Designing an antibody Fv against a bacterial tetratricopeptide repeat protein

The target was a bacterial tetratricopeptide repeat protein, or possibly one domain of it: EDLSPSINLAHAYNAIGGVYDLLEKDSKSFEYYQKALKQFKIYGNLKAQALAYNNLGLLMQRQGNIKDALDFMLQAQEIFESEQEV

The starting Fv, numbered sequentially along each chain, was: VH: EVKLEESGGGLVQPGGSMKLSCATSGFTFNVLGIDWVRQSPEKGLEWVAEIWILGPLVATYYAESVKGRFTISRDDSKRRVYLQMNTLRAEDTGIYYCTGDDILGPYNIYWGQGTLVTVSA VL: DVVMTQTPLSLPVSLGNQASISCRSSQSLVYDDGNSVLHWYLQKPGQSPKLLIYKASNRESGVPDRFSGSGSGTDFTLKISRVEAEDLGVYFCSQPIYDPPTFGSGTKLEIK

Structure prediction before any mutation:
């Protein structure tokens, strides 16, 4: 476990989460999305946070939690819109 | 609005068991990250364990010093997170805090007030 | 694990004077964007730690401007320009980016 944290490692975690999501391995997908989101939040990368929120929303949708899934996706959209106005 | 409250601490003999509880309130969504951090005079603040929750899905992580002895878990209906501590040792003595992350929004870590665990003969 | 070394461990100070606390990490805390991810907490007597400074130099909401953080890489400093009685307690530095998250040993700020 000698890899230094980096934005590229966080994006790799997010990509691996996406692969597990496509394979419908929900627990593994969550583990990797969570690893990515944690790093994005620590570093303050709002765009990457929004992408992770959207991915978690899709995962929640597959779990049947549609109301919370929508909340995540709407939060992601709000971030994207605020980034454009700057 | 966000509140975290630890309970369940007390005096226990070496080799004994104890279960701590962290009551959570005020989080906006079902995605909840909770960490246990302990504080002792000898080692200061020391991270112990973490659980992240997405509905029925969880991810758990443990410090090497507690792996195999401590188990973090949840009760969704009560919105509580637990730390089951087994095979307790004198070096586990300390104040145990639960800390929470409001997943949506800026990085911000909330701390409870702590519960004292004393492992002594 | 990333070791966080604080100096001094005890810092007696007269009210109104400046206090300066040092934190050194065993690994660089610089992220790809050039920011150093080092946080400072204050634990007042009988209370849990509270965040003061995040990412080396950013004051948390509600923190007075007499608190300032500086430094990058492995060497960081917290300064209090005019110490007040409410500033007393133990100050911790913390790094959240390497697993496991780790904390400094603490610096107790006390009245001289």

All structures and effects on binding described here were computed from predicted models of the interface, and none was measured.

1. The first design combined heavy Leu54Gly, heavy Leu57Gly and light Pro96Leu. Heavy Leu54 had rested against target Phe30 and Met60, heavy Leu57 against target Asp26, Phe30 and Gln63, and light Pro96 against target Ile42. The predicted effect was negative, and the starting Fv remained the current lead. No reliable binding pose emerged. Glycines would leave target Phe30 uncovered and loosen CDR-H2, though the light-chain swap may also have contributed.

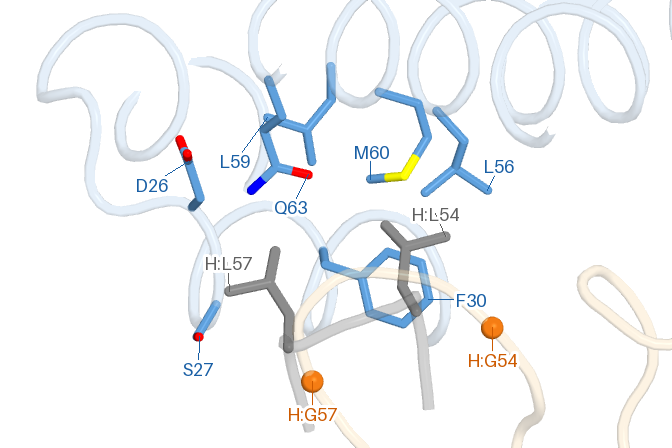
Heavy Leu54Gly and Leu57Gly near target Phe30, Met60 and Gln63, with old side chains gray, new ones orange and target residues blue. Only one of the repeated predictions is pictured each time, with dashes for its possible hydrogen bonds; a bond that most other predictions lack is treated as absent in the text.

2. Heavy Leu54Ile, heavy Asp101Gly and light Tyr98His came next. Besides the contacts of heavy Leu54, these involved a salt bridge from heavy Asp101 to target Lys41 and the contact of light Tyr98 with target Pro5. The design came out far behind in the prediction. Its placement was uncertain, so removal of the charge pair was only one possible cause.

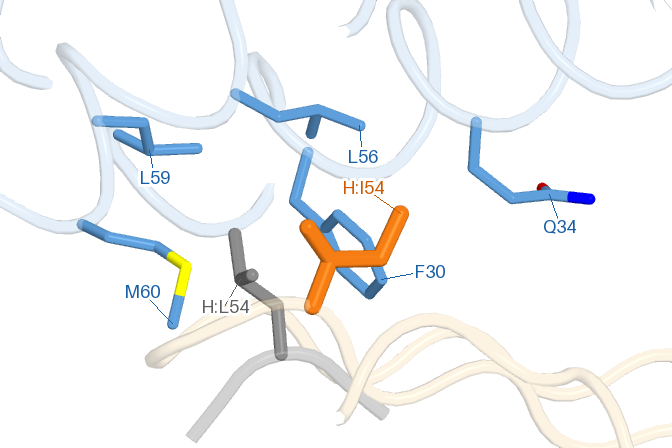
Heavy Leu54Ile, overlaid on the earlier pose, near target Phe30 and Met60.

3. Heavy Leu104Tyr replaced a side chain lying against target Tyr53, and light Asp99Leu replaced one that just grazed target Lys38. Together they were predicted to weaken binding greatly. The complex could not be modelled with confidence. A hydroxyl added at a hydrophobic contact, or an acid removed near a lysine, could each have been costly.

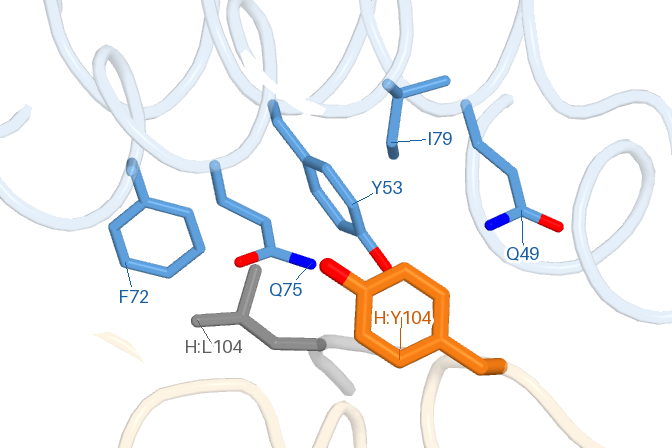
Heavy Leu104Tyr, overlaid on the earlier pose, near target Tyr53 and Ile79.

4. Heavy Ile103Gln and Leu104Phe altered neighbors in CDR-H3. Ile103 had made backbone hydrogen bonds with target Lys41 and Tyr53, and Leu104 had leaned on the same tyrosine. This was a predicted gain, and the design became the current lead. Heavy Gln103 kept the backbone bonds, while heavy Phe104 reached target Ile79 as well as Tyr53. The larger nonpolar ring plausibly covered more hydrophobic surface, although neither swap was tested alone.

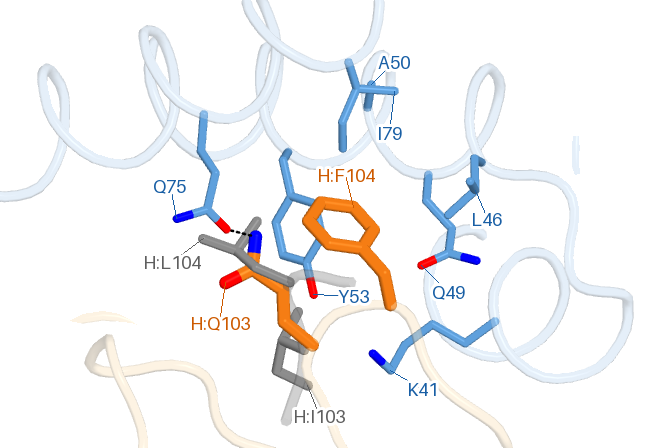
Heavy Ile103Gln and Leu104Phe near target Lys41, Tyr53 and Ile79, with the old binder overlaid on the new pose.

5. Light Ile97Glu put an acid in place of a hydrophobic residue touching target Pro5. The predicted effect was strongly negative. No dependable pose was found, which suggested that in this setting a carboxylate could not make up for the isoleucine's nonpolar contact.

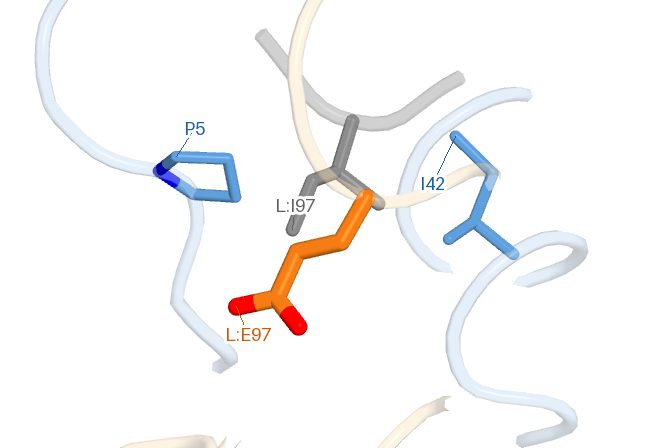
Light Ile97Glu near target Pro5 and Ile42.

6. Heavy Glu50Asp shortened a side chain that formed a salt bridge with target Lys38. Heavy Leu57Lys added a charge where the leucine met target Asp26, Phe30 and Leu59. The pair was predicted to impair binding severely, and the Fv had no well-defined position. Aspartate may have been too short for the bridge, and lysine may have suited the largely hydrophobic patch poorly.

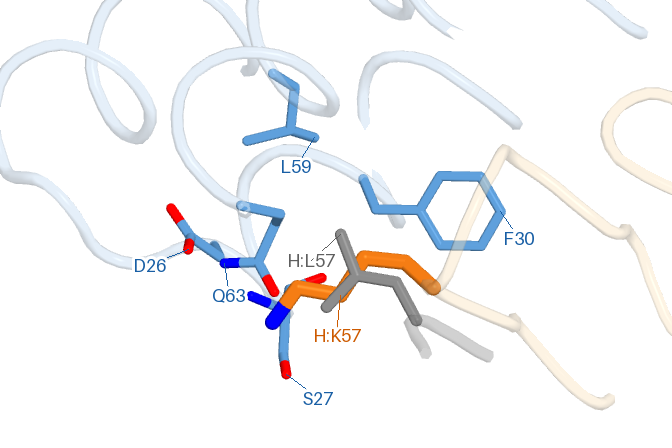
Heavy Leu57Lys, overlaid on the earlier pose, near target Asp26, Phe30 and Leu59.

7. This design carried heavy Phe29Ser, light Tyr31His and light Asp33Asn. Heavy Phe29 had touched target Phe72 and Gln75, light Tyr31 had spanned target Pro5, Ser6, Ile7 and Tyr43, and light Asp33 had no consistent partner. The result was a large predicted loss, without a trustworthy pose. Shrinking both aromatic residues probably gave up contact surface in separate parts of the site.

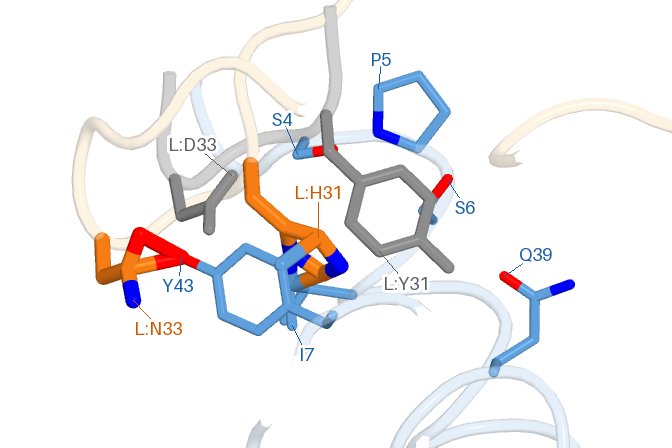
Light Tyr31His and Asp33Asn near target Pro5, Ser6, Ile7 and Tyr43.

8. Heavy Pro56Ser changed a CDR-H2 residue that only brushed target Gln63. The swap was predicted to strengthen binding and was carried into the current lead. The serine formed a hydrogen bond with target Gln63. Farther away, heavy Gln103 gained contact with target Gln75, and heavy Phe104 with target Glu78. Serine offers hydrogen-bond donors and backbone freedom that proline lacks, which likely suited this polar edge.

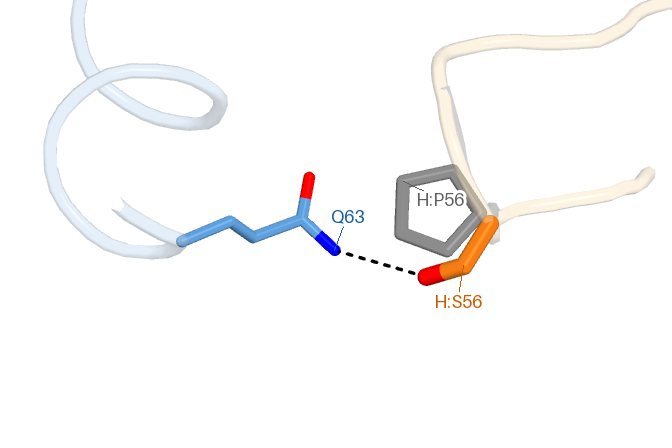
Heavy Pro56Ser beside target Gln63.

9. Heavy Val58Ser, heavy Asp102Ser and light Asp33Glu were tried together. Heavy Val58 had marginal contact with target Phe30, heavy Asp102 made a backbone hydrogen bond with target Lys41, and light Asp33 now touched and hydrogen-bonded to target Tyr43. The design came out ahead in the prediction and became the current lead. Both hydrogen bonds disappeared, heavy Ser58 stayed peripheral, and the Fv shifted. Heavy Trp52 gained target Lys41, heavy Leu54 traded target Leu56 and Met60 for Gln34 and Leu37, and heavy Leu57 left target Asp26. The new residues' own contacts did not explain the result, so the new seating may have mattered more.

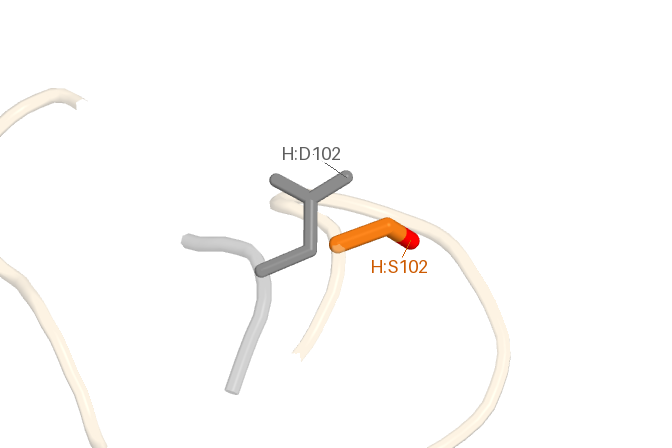
Heavy Asp102Ser, with no target residue close enough to be drawn.

10. Heavy Ser102Asn changed a residue in faint contact with target Lys41, and light Ile97Leu one lying against target Pro5 and Tyr43. The predicted effect was negative. Both positions kept their partners, but light Tyr31 lost its backbone bond with target Ile7, light Asp32 lost contact with that residue, and light Lys55 no longer lay against target Tyr43. Even conservative swaps apparently could unsettle the light chain.

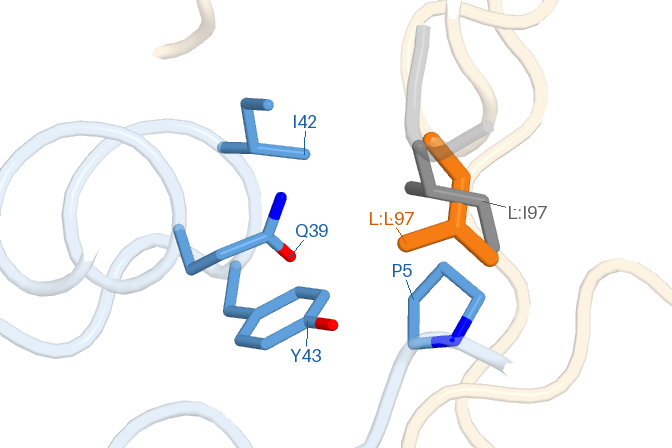
Light Ile97Leu near target Pro5 and Tyr43.

11. Light Ile97Glu was tried alone again, now where the isoleucine touched both target Pro5 and Tyr43. It fell far behind the current lead in the prediction. The glutamate kept target Pro5 and hydrogen-bonded to Tyr43, but no longer nestled against that tyrosine. The pose moved: heavy Asn30 switched from target Asp71 to Asp68, heavy Val31 lost target Gln75, and heavy Leu54 slid from target Gln34 back to Leu56 and Met60. The new bond seemingly did not offset this rearrangement.

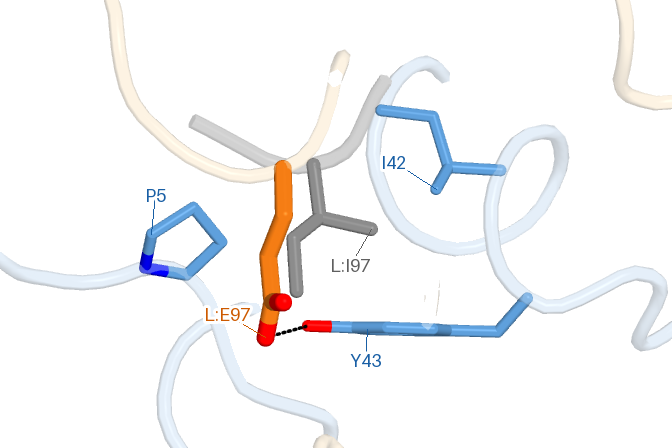
Light Ile97Glu near target Pro5, Ile42 and Tyr43.

12. Heavy Trp52Tyr, heavy Phe104Trp and light Pro96Val followed. Heavy Trp52 had covered target Gln34, Lys38 and Lys41, heavy Phe104 had met target Leu46, Glu78 and Ile79, and light Pro96 had touched target Ile42. Binding was predicted to weaken sharply. Heavy Trp104 added target Ser82 and light Val96 kept its partner, but heavy Tyr52 reached only target Leu37. Light Tyr31 also lost its bonds to the backbone of target Ile7 and Tyr43. The smaller ring at heavy 52 was a plausible cause, though it was not isolated.

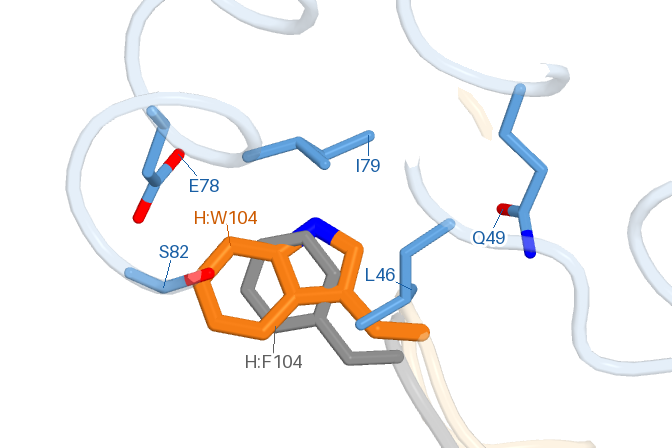
Heavy Phe104Trp near target Leu46, Glu78, Ile79 and Ser82.

13. This design joined heavy Leu57Pro and Gln103Leu with light Ile97Leu and Tyr98His. Heavy Leu57 had touched target Phe30 and Met60, and heavy Gln103 had hydrogen-bonded to target Gln75 and Glu78 and, through backbone, to Lys41. Both light residues had met target Pro5, with Ile97 also reaching Tyr43. A large predicted loss followed. The pose shifted, light Leu97 kept only target Pro5, and the other new residues made just glancing contacts. Leucine cannot reproduce glutamine's side-chain hydrogen bonds, which was probably part of the cost.

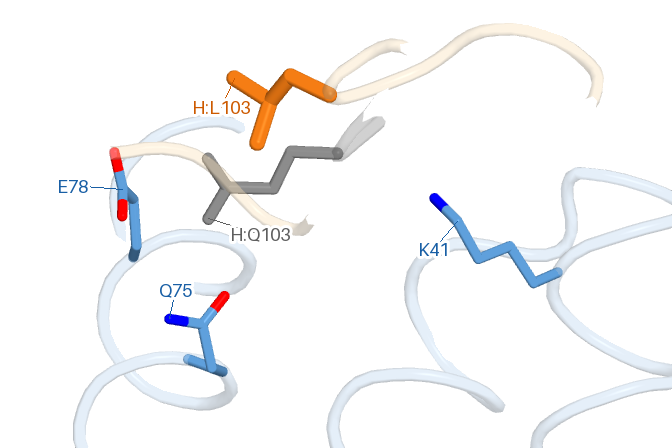
Heavy Gln103Leu near target Lys41, Gln75 and Glu78.

14. Heavy Thr28Gln, Val31Ile and Tyr107Leu were combined with light Ile97Glu. Heavy Thr28 had skimmed target Gln75, heavy Val31 had sat against target Tyr53, Phe72 and Gln75, and heavy Tyr107 against target Ile42. Light Ile97 still touched target Pro5 and Tyr43. The combination was predicted to improve binding and became the current lead. Heavy Gln28 and Ile31 kept the same partners, while heavy Leu107 added target Lys41. Light Glu97 retained both contacts and also hydrogen-bonded to target Tyr43. Because this glutamate had twice been a predicted loss alone, the heavy-chain swaps may have steadied a pose that accommodated it.

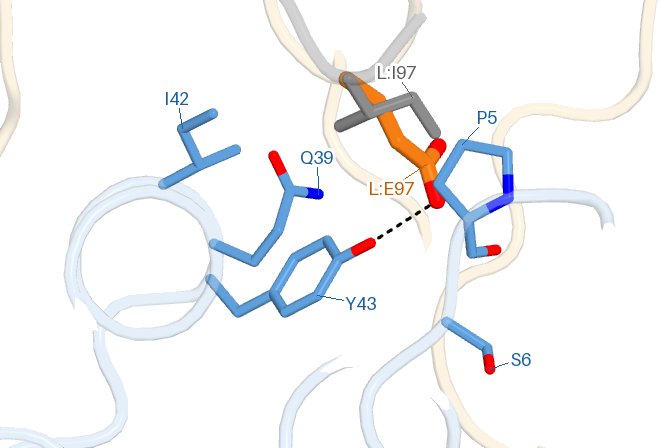
Light Ile97Glu near target Pro5, Gln39 and Tyr43.

15. Heavy Phe104Ile and Leu107Phe accompanied light Lys55Leu and Pro96Ala. Heavy Phe104 had contacted target Leu46, Glu78 and Ile79, and heavy Leu107 target Lys41 and Ile42. Light Lys55 had lain along target Tyr43 and bonded to its backbone, and light Pro96 had met target Ile42. The predicted effect was strongly negative. Heavy Ile104 kept only target Glu78, heavy Phe107 kept only target Ile42, and both light residues nearly lost touch. A salt bridge from heavy Asp101 to target Lys41 returned, but apparently could not compensate for the thinner packing.

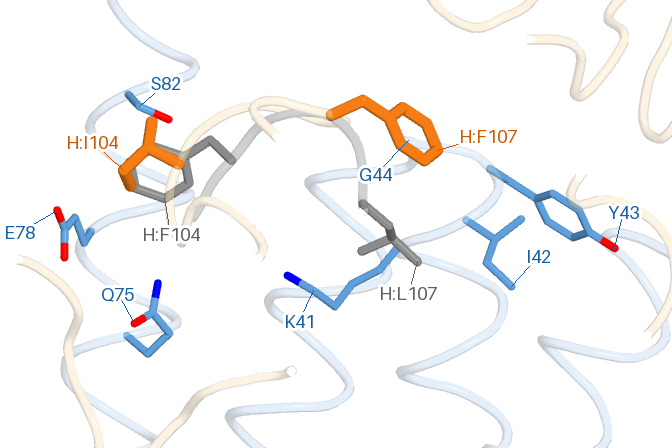
Heavy Phe104Ile and Leu107Phe near target Lys41, Ile42 and Glu78.

16. Heavy Trp52Asn, heavy Ser56Tyr and light Val37Phe were made together. Heavy Trp52 had covered target Gln34, Lys38 and Lys41, heavy Ser56 now hydrogen-bonded to target Asn65 and Asp68, and light Val37 touched target Ile42 and Tyr43. The design came out far behind in the prediction, with no settled pose. Removing the broad indole while crowding small positions with rings may have spoiled the fit.

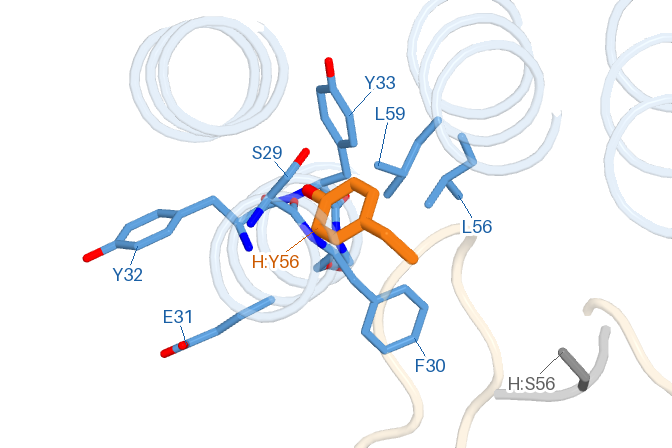
Heavy Ser56Tyr, overlaid on the earlier pose, near target Phe30, Tyr33 and Gln34.

17. Heavy Gly33Glu added a side chain at a CDR-H1 position with no regular target contact. It was predicted to impair binding greatly. The glutamate found no steady partner either, yet the Fv moved. Heavy Asn30 lost target Asp71, heavy Ile31 lost target Gln75, and heavy Leu54 left target Gln34 for Leu56. The glycine may have provided room or a backbone shape that the surrounding loops needed.

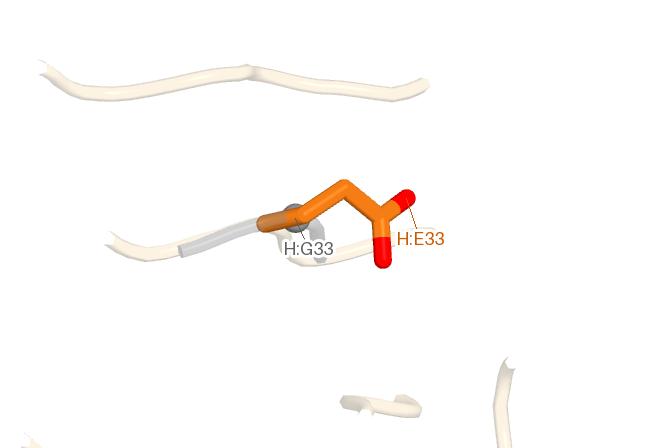
Heavy Gly33Glu, with the old binder overlaid on the new pose and no target residue close enough to be drawn.

Design 14 was the best overall, with a confidently modelled interface and predicted binding far better than at the start. It accumulated the swaps of designs 4, 8, 9 and 14.

Its sequence was: VH: EVKLEESGGGLVQPGGSMKLSCATSGFQFNILGIDWVRQSPEKGLEWVAEIWILGSLSATYYAESVKGRFTISRDDSKRRVYLQMNTLRAEDTGIYYCTGDSQFGPLNIYWGQGTLVTVSA VL: DVVMTQTPLSLPVSLGNQASISCRSSQSLVYDEGNSVLHWYLQKPGQSPKLLIYKASNRESGVPDRFSGSGSGTDFTLKISRVEAEDLGVYFCSQPEYDPPTFGSGTKLEIK

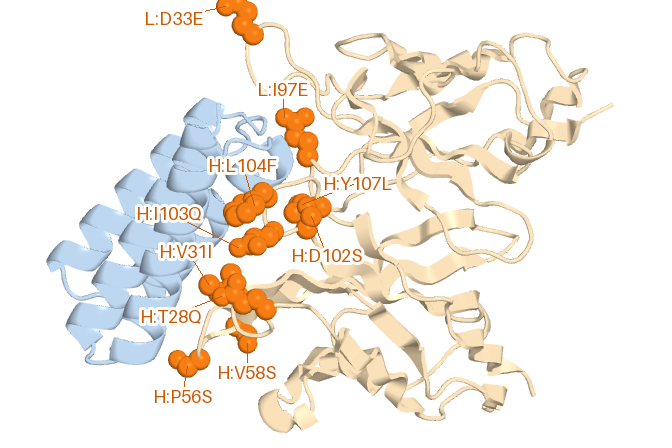
The final complex, with the target pale blue, the binder pale orange and side chains that differ from the start as orange spheres.

On the heavy chain, the predictions favored broad nonpolar coverage of the target's helices. Heavy Trp52 lay across target Gln34, Lys38 and Lys41, heavy Leu54 and Leu57 covered target Phe30, and heavy Ile31 met target Tyr53 and Phe72. Heavy Phe104 suited target Leu46 and Ile79, and heavy Leu107 suited target Lys41 and Ile42. Polar side chains completed the fit: heavy Ser56 at target Asn65 and Asp68, heavy Asn30 at target Asp71, heavy Gln103 at target Glu78, and the acids heavy Glu50 and light Asp99 at target Lys38.

On the light chain, the predictions favored keeping Tyr31, Val37, Lys55, Pro96 and Tyr98 around target Pro5, Ile7, Ile42 and Tyr43. Light Glu97 was favored only alongside its heavy-chain companions. The predictions disfavored glutamate at heavy 33, along with combinations that shrank heavy Trp52, stripped the CDR-H2 leucines or replaced heavy Phe104. Most of those swaps came in groups, so their individual costs remained uncertain.